# Reading a minibinder's interface with SecB

The starting design is an 84-residue minibinder that lays its first strand beside a strand of the protein-export protein SecB from Alphaproteobacteria, with its helices resting on the neighboring surface.

Target sequence: MTNGNGTPPEAAPAPQLNVLAQYTKDLSFENPNAPSSLQQQGQPPQINIQINVGANNLSEQEFEVTLSVEGKAETAGKVMFSFELAYAGVFRIVNVPKENLHPLVMIECPRLLFPFAREIIATAVRDGGFPPLMLDPVDFVGLYRQNMERQMAAGGQAGQA

Starting design: NLRLSLDPDEPDGGPLAMMRAAGERIVELYGRPAPSMSREEAERAVERYLAPYVGRFSEEFVDFMFEIALPGLEPLAEEERRAQ

The binder's strand pairs with target I51. Its first helix meets target E99, H102 and M148, while its second reaches target P15 and N100. The following loop and third helix cover target L104, I107, E108 and Y144.

Every structure and binding verdict here comes from computation, not experiment. Each round changes the binder in the current lead, initially the starting design, and is judged against it.

## Round 1: N1->D/R3->N/D12->G/F57->W

With these changes, would the complex be more or less stable?

Prediction: Much less stable, with no reliable pose. In the lead, D12 forms a salt bridge with target K98, and F57 nestles against target P15, L17, L104 and E108. Glycine cannot keep that bridge and tryptophan may be too bulky, but neither effect is isolated.

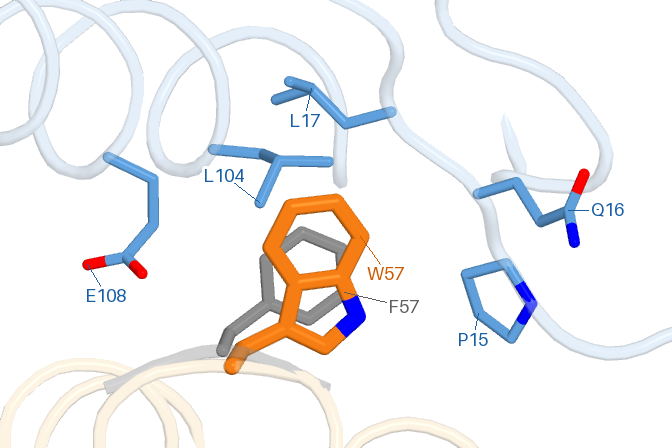
F57->W is shown with the old side chain gray, the new one orange, and target residues including P15, L17 and L104 blue. Only one of the repeated predictions is pictured each time, with dashes for its possible hydrogen bonds; the text counts only contacts that most of the models share.

## Round 2: N1->M/R3->F

Would this pair be a gain or a loss for binding?

Prediction: Neither, so the lead stays. F3 loses arginine's hydrogen bond to target Q50 but keeps its backbone pairing with target I51, and M1 pairs with target I49. Backbone bonding may explain the tolerance for different side chains.

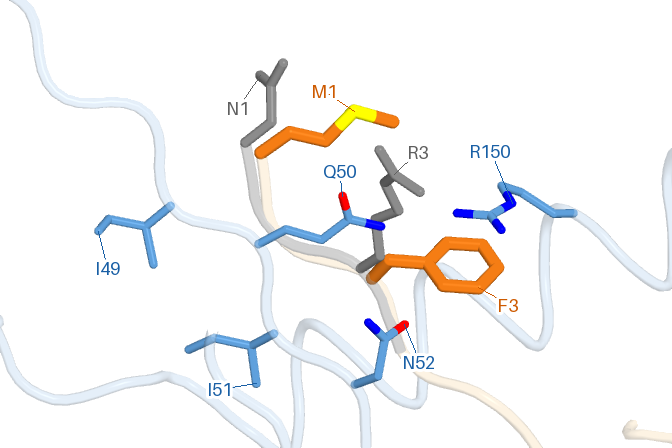
R3->F and N1->M appear beside target I49, Q50 and I51.

## Round 3: Y49->K/F57->Y

Should I worry that these changes might wreck binding?

Prediction: Yes, binding is expected to worsen sharply, and no convincing pose emerges. The lead's Y49 hydrogen-bonds to target E99 and N100. Lysine may not reproduce those bonds, while tyrosine at 57 adds a hydroxyl to a largely nonpolar site.

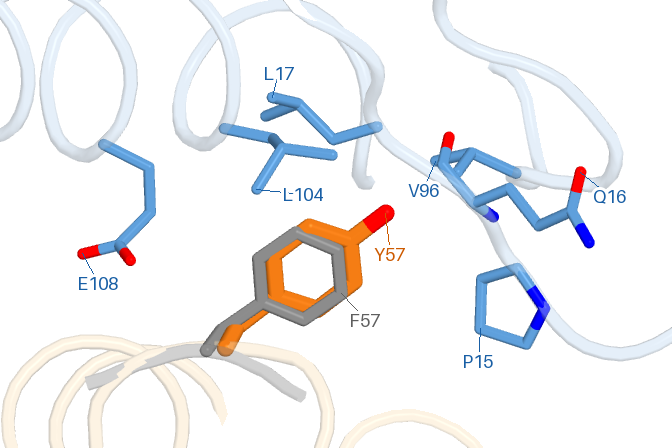
F57->Y is drawn with target P15, L17, L104 and E108.

## Round 4: R25->S/F64->D

Would this pair make the complex more or less stable?

Prediction: Far less stable, with no dependable pose. R25 only grazes target E99, whereas F64 lies against target I107, V141, Y144, R145 and M148. Putting a short, charged aspartate on that hydrophobic patch is the likelier cause.

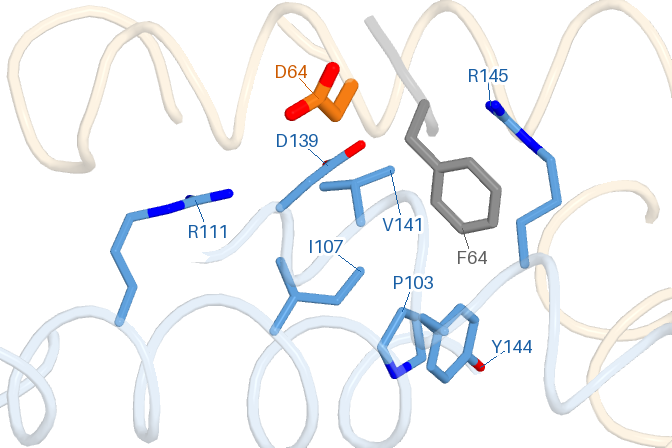
F64->D appears with target I107, V141, Y144 and R145.

## Round 5: L2->V/M18->W/Y53->F/R56->E

Does binding gain or lose from this set?

Prediction: It loses. V2 keeps leucine's contacts, and W18 adds hydrogen bonds to target E99 and N100. However, F53 lacks the hydroxyl that bonded to target N100, and E56 gives up most of arginine's contact with target A14 and P15. Those losses may outweigh the additions.

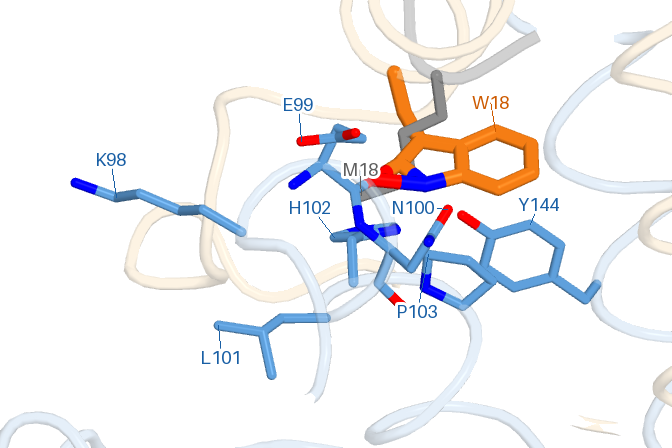
M18->W is shown with target E99, N100 and P103.

## Round 6: L6->Y/R56->K/E60->L/E67->A

Is there reason to fear for binding here?

Prediction: Yes, it should weaken. Y6 trades target H102 for target V53 and L143, while L60 stays peripheral. A67 loses the salt bridge to target R145 and K56 only brushes target A14 and P15, either of which could explain the decline.

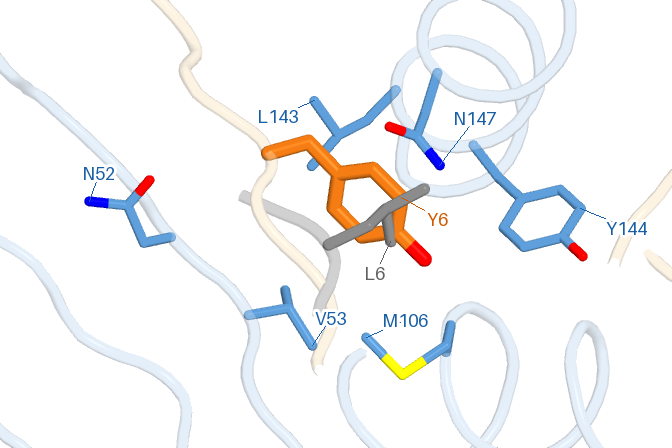
L6->Y appears near target V53, M106 and Y144, with the old binder laid onto the new pose.

## Round 7: M18->R/R32->P

If these went into the binder, would the complex be more or less stable?

Prediction: More stable, and this becomes the current lead. R18 retains contact with target E99 and P103, where its positive charge may suit the glutamate. Position 32 has no lasting contact before or after. The pose shifts, and binder N1 gains hydrogen bonds to target I47 and N48. Neither change can take sole credit.

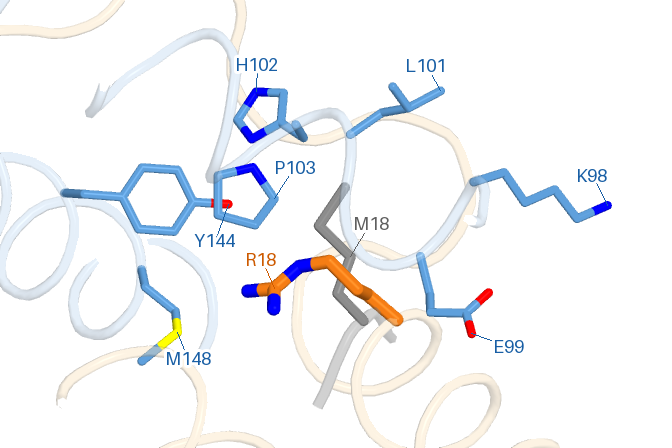
M18->R is drawn with target E99, H102, P103 and Y144.

## Round 8: S5->F/M19->L/F61->L/F64->V

Would this combination be a gain or a loss?

Prediction: A large loss, leaving no credible pose. In the lead, S5 hydrogen-bonds to target N52, M19 touches target M152, and F61 and F64 both meet target I107. Shrinking both aromatic side chains probably leaves gaps, and phenylalanine cannot replace serine's hydroxyl.

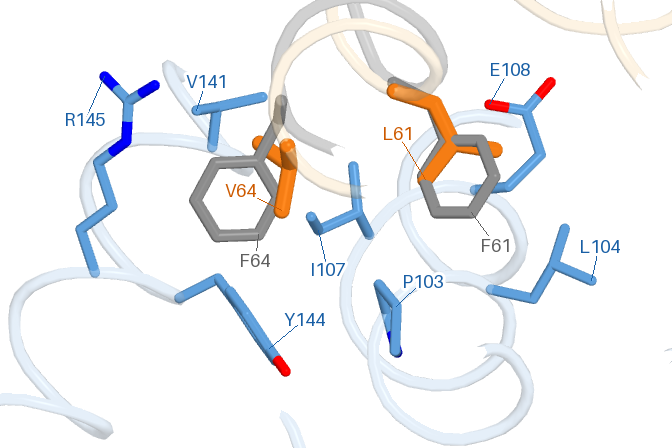
F64->V and F61->L appear with target P103, L104, I107 and Y144.

## Round 9: L16->W/Y30->I/Y53->M/R56->L

Should I be concerned about binding with this set?

Prediction: Yes, a steep decline is expected. W16 adds contact with target M148, and position 30 stays off the interface. M53 loses tyrosine's hydrogen bond to target N100, and the shifted pose drops backbone bonds to target V53 and A55, plausibly loosening two regions at once.

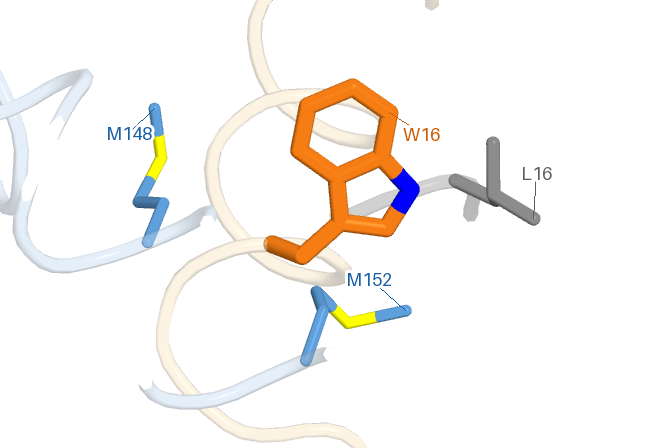
L16->W is shown by target M148 and M152, with the old binder overlaid on the new pose.

## Round 10: E10->K/F57->H

Would the complex be more or less stable with this pair?

Prediction: Much less stable, and the binder cannot be placed reliably. The lead's E10 touches target H102 and hydrogen-bonds to target Y144. Reversing its charge may disrupt that arrangement, while the more polar histidine may suit target L17 and L104 poorly.

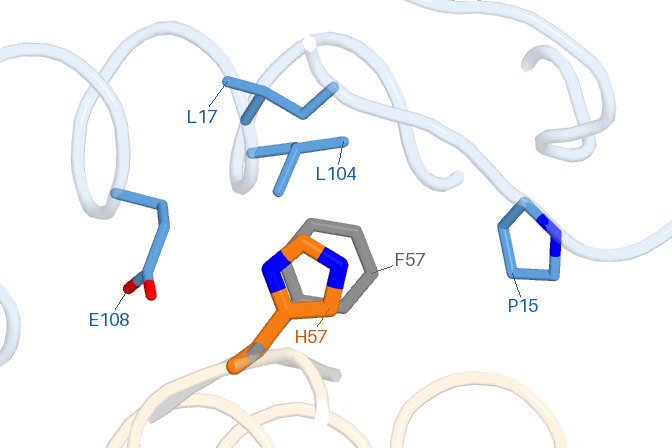
F57->H appears among target P15, L17, L104 and E108.

## Round 11: N1->S/L2->R/L29->R/R44->E

Is this a gain or a loss for binding?

Prediction: A loss. S1 gives up asparagine's hydrogen bonds to the target strand. R2 leaves target I49 and I51 for the backbone of target D136 and P137, and the pose shifts. Positions 29 and 44 make little or no contact, so weakened strand pairing seems the likelier explanation.

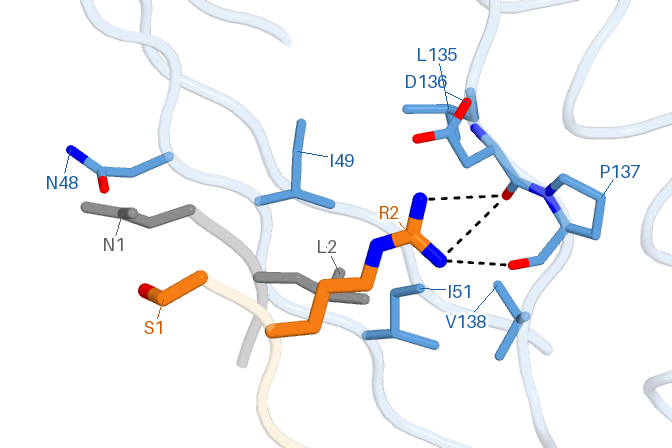
L2->R and N1->S are drawn with target I49, I51, D136 and P137.

## Round 12: P52->Y/S58->Q

Could these changes wreck binding?

Prediction: Yes, it should fall steeply, with no trustworthy pose. In the lead, P52 rests on target P15, and S58 bonds to target E108 through both backbone and side chain. Glutamine may be too long for that geometry, and replacing proline may alter the local shape.

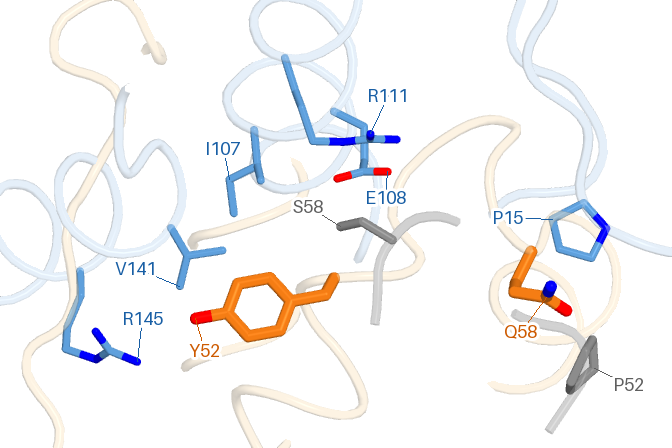
S58->Q and P52->Y appear with target P15, E108 and R111, the variant laid onto the earlier design's pose.

## Round 13: R44->M/F64->L

Does this pair leave the complex more or less stable?

Prediction: Less stable. Position 44 remains away from the target. L64 keeps target V141, Y144 and R145 but no longer reaches target I107 or M148, suggesting that the patch needs the ring's breadth as well as its hydrophobicity.

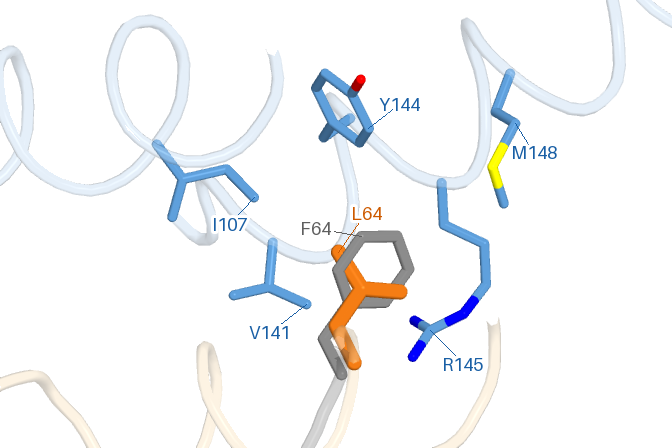
F64->L is shown with target I107, V141, Y144 and M148.

## Round 14: N1->S/R18->Q/S36->D/R56->L

Would binding gain or lose here?

Prediction: It would lose. Q18 leaves target E99 and P103 to hydrogen-bond with target H102 and Y144. L56 loses target A14, and position 36 stays clear of the interface. The pose shifts and strand bonds disappear at binder positions 1, 3 and 5, so several causes are possible.

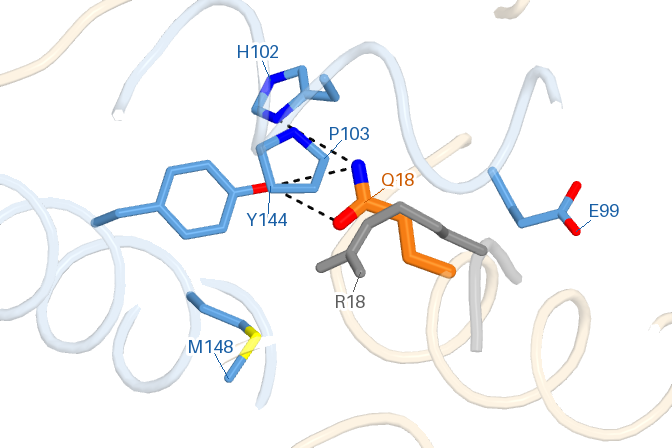
R18->Q appears with target E99, H102, P103 and Y144.

## Round 15: P15->A/P52->K/E60->P/F61->S

I'm worried this set might wreck binding. Should I be?

Prediction: Yes, it is modelled as far worse, without a settled pose. Serine removes the ring covering target P103, L104 and I107, and proline next door may distort the helix. Both replaced prolines also touch the target in the lead, so the blame may be shared.

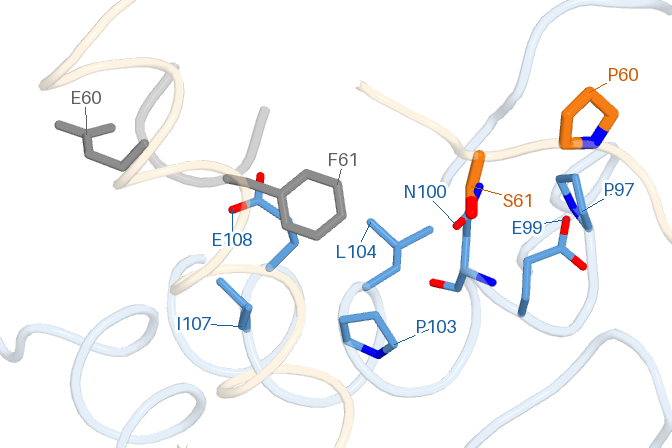
F61->S and E60->P are shown near target P103, L104 and I107, the variant overlaid on the earlier design's pose.

## Round 16: A22->E/E47->S

Would these changes raise or lower the stability of the complex?

Prediction: Lower it. Where A22 sits against target E99, E22 brings like charges together, while position 47 has no lasting contact. Repulsion may drive the accompanying shift in pose, in which binder N1 loses its hydrogen bonds to the target strand.

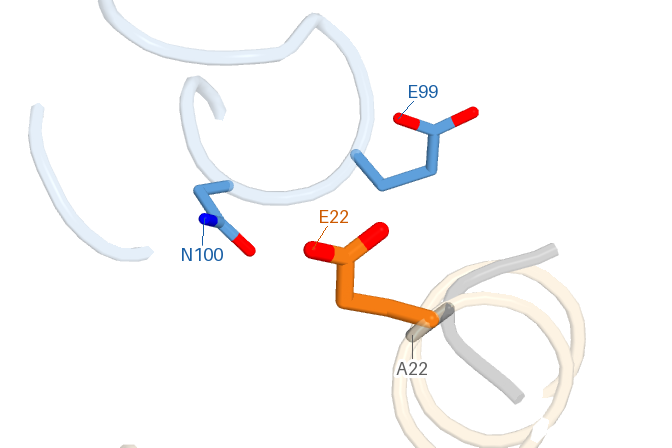
A22->E is drawn beside target E99 and N100.

## Round 17: S36->E/E60->D/I68->M/P71->A

Would this set be a gain or a loss for binding?

Prediction: A gain, making it the current lead. Whereas E60 only skims target V141, D60 settles against it and forms a salt bridge with target R111, which also gains a hydrogen bond from binder S58. This may outweigh the nearby negative charges of target E108 and D139. M68 keeps the contact with target M148, and positions 36 and 71 stay off the interface. D60 is the likeliest contributor, though it is not tested alone.

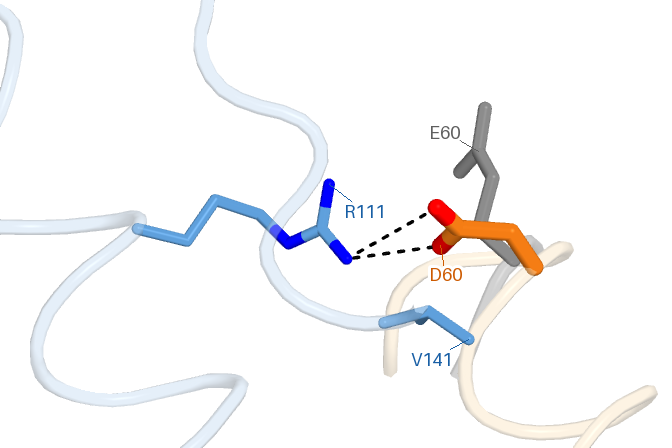
E60->D appears with target R111 and V141.

## Round 18: E10->G/R18->E/R56->Q/F61->L

Should these changes make me worry about binding?

Prediction: Yes, it is expected to worsen, so the lead stands. G10 loses target H102, and Q56 scarcely reaches target A14 and P15. E18 leaves target E99, P103 and Y144, perhaps repelled by the glutamate, while the smaller L61 also loses target P103.

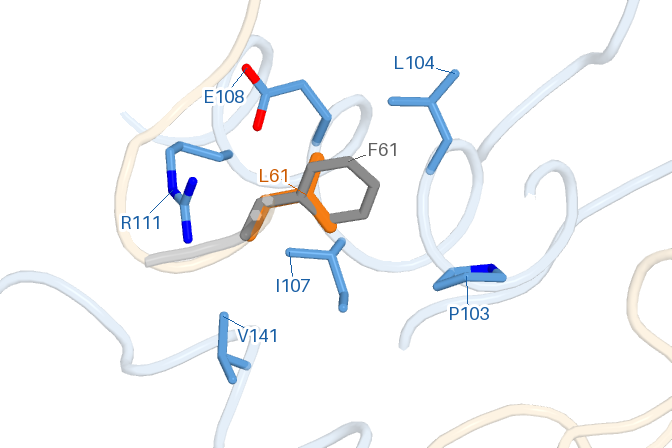
F61->L is shown with target P103, L104, I107 and E108.

## Which design comes out ahead?

The round 17 design is best overall, carrying M18->R/R32->P and S36->E/E60->D/I68->M/P71->A. It is predicted to bind far better than the start, with a confidently modelled interface.

Final design: NLRLSLDPDEPDGGPLARMRAAGERIVELYGPPAPEMSREEAERAVERYLAPYVGRFSEDFVDFMFEMALAGLEPLAEEERRAQ

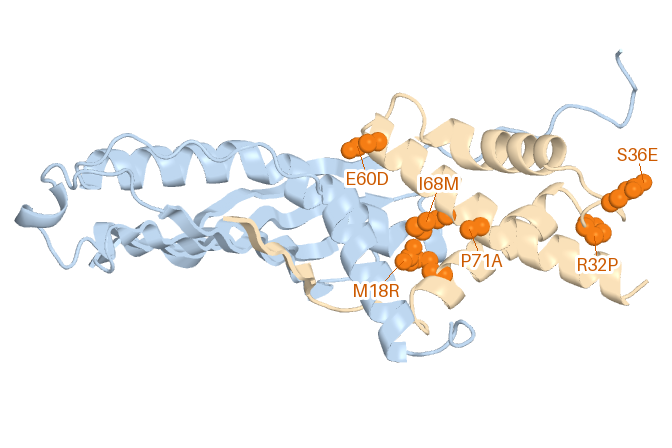
The final complex shows the target in pale blue and the binder in pale orange, with side chains that differ from the start as orange spheres.

## What does SecB want from a binder?

Because the changes come in groups, preferences at single positions are inferences. The predictions favor a binder strand paired along target I49 to G54, with nonpolar side chains at binder positions 2, 4 and 6. They also favor phenylalanines at binder positions 57, 61 and 64, covering target L17, P103, L104, I107 and Y144. Every variant replacing one of these rings fares worse.

Around that core, the favored binder offers R18 and R25 to target E99, the hydroxyls of Y49 and Y53 to target N100, and R56 to target A14 and P15. Its short polar S58 and D60 engage target R111, S58 also bonds to target E108, and E67 pairs with target R145.

The predictions argue against acidic side chains beside target E99, changes that loosen the strand pairing, and smaller or more polar replacements for the three phenylalanines.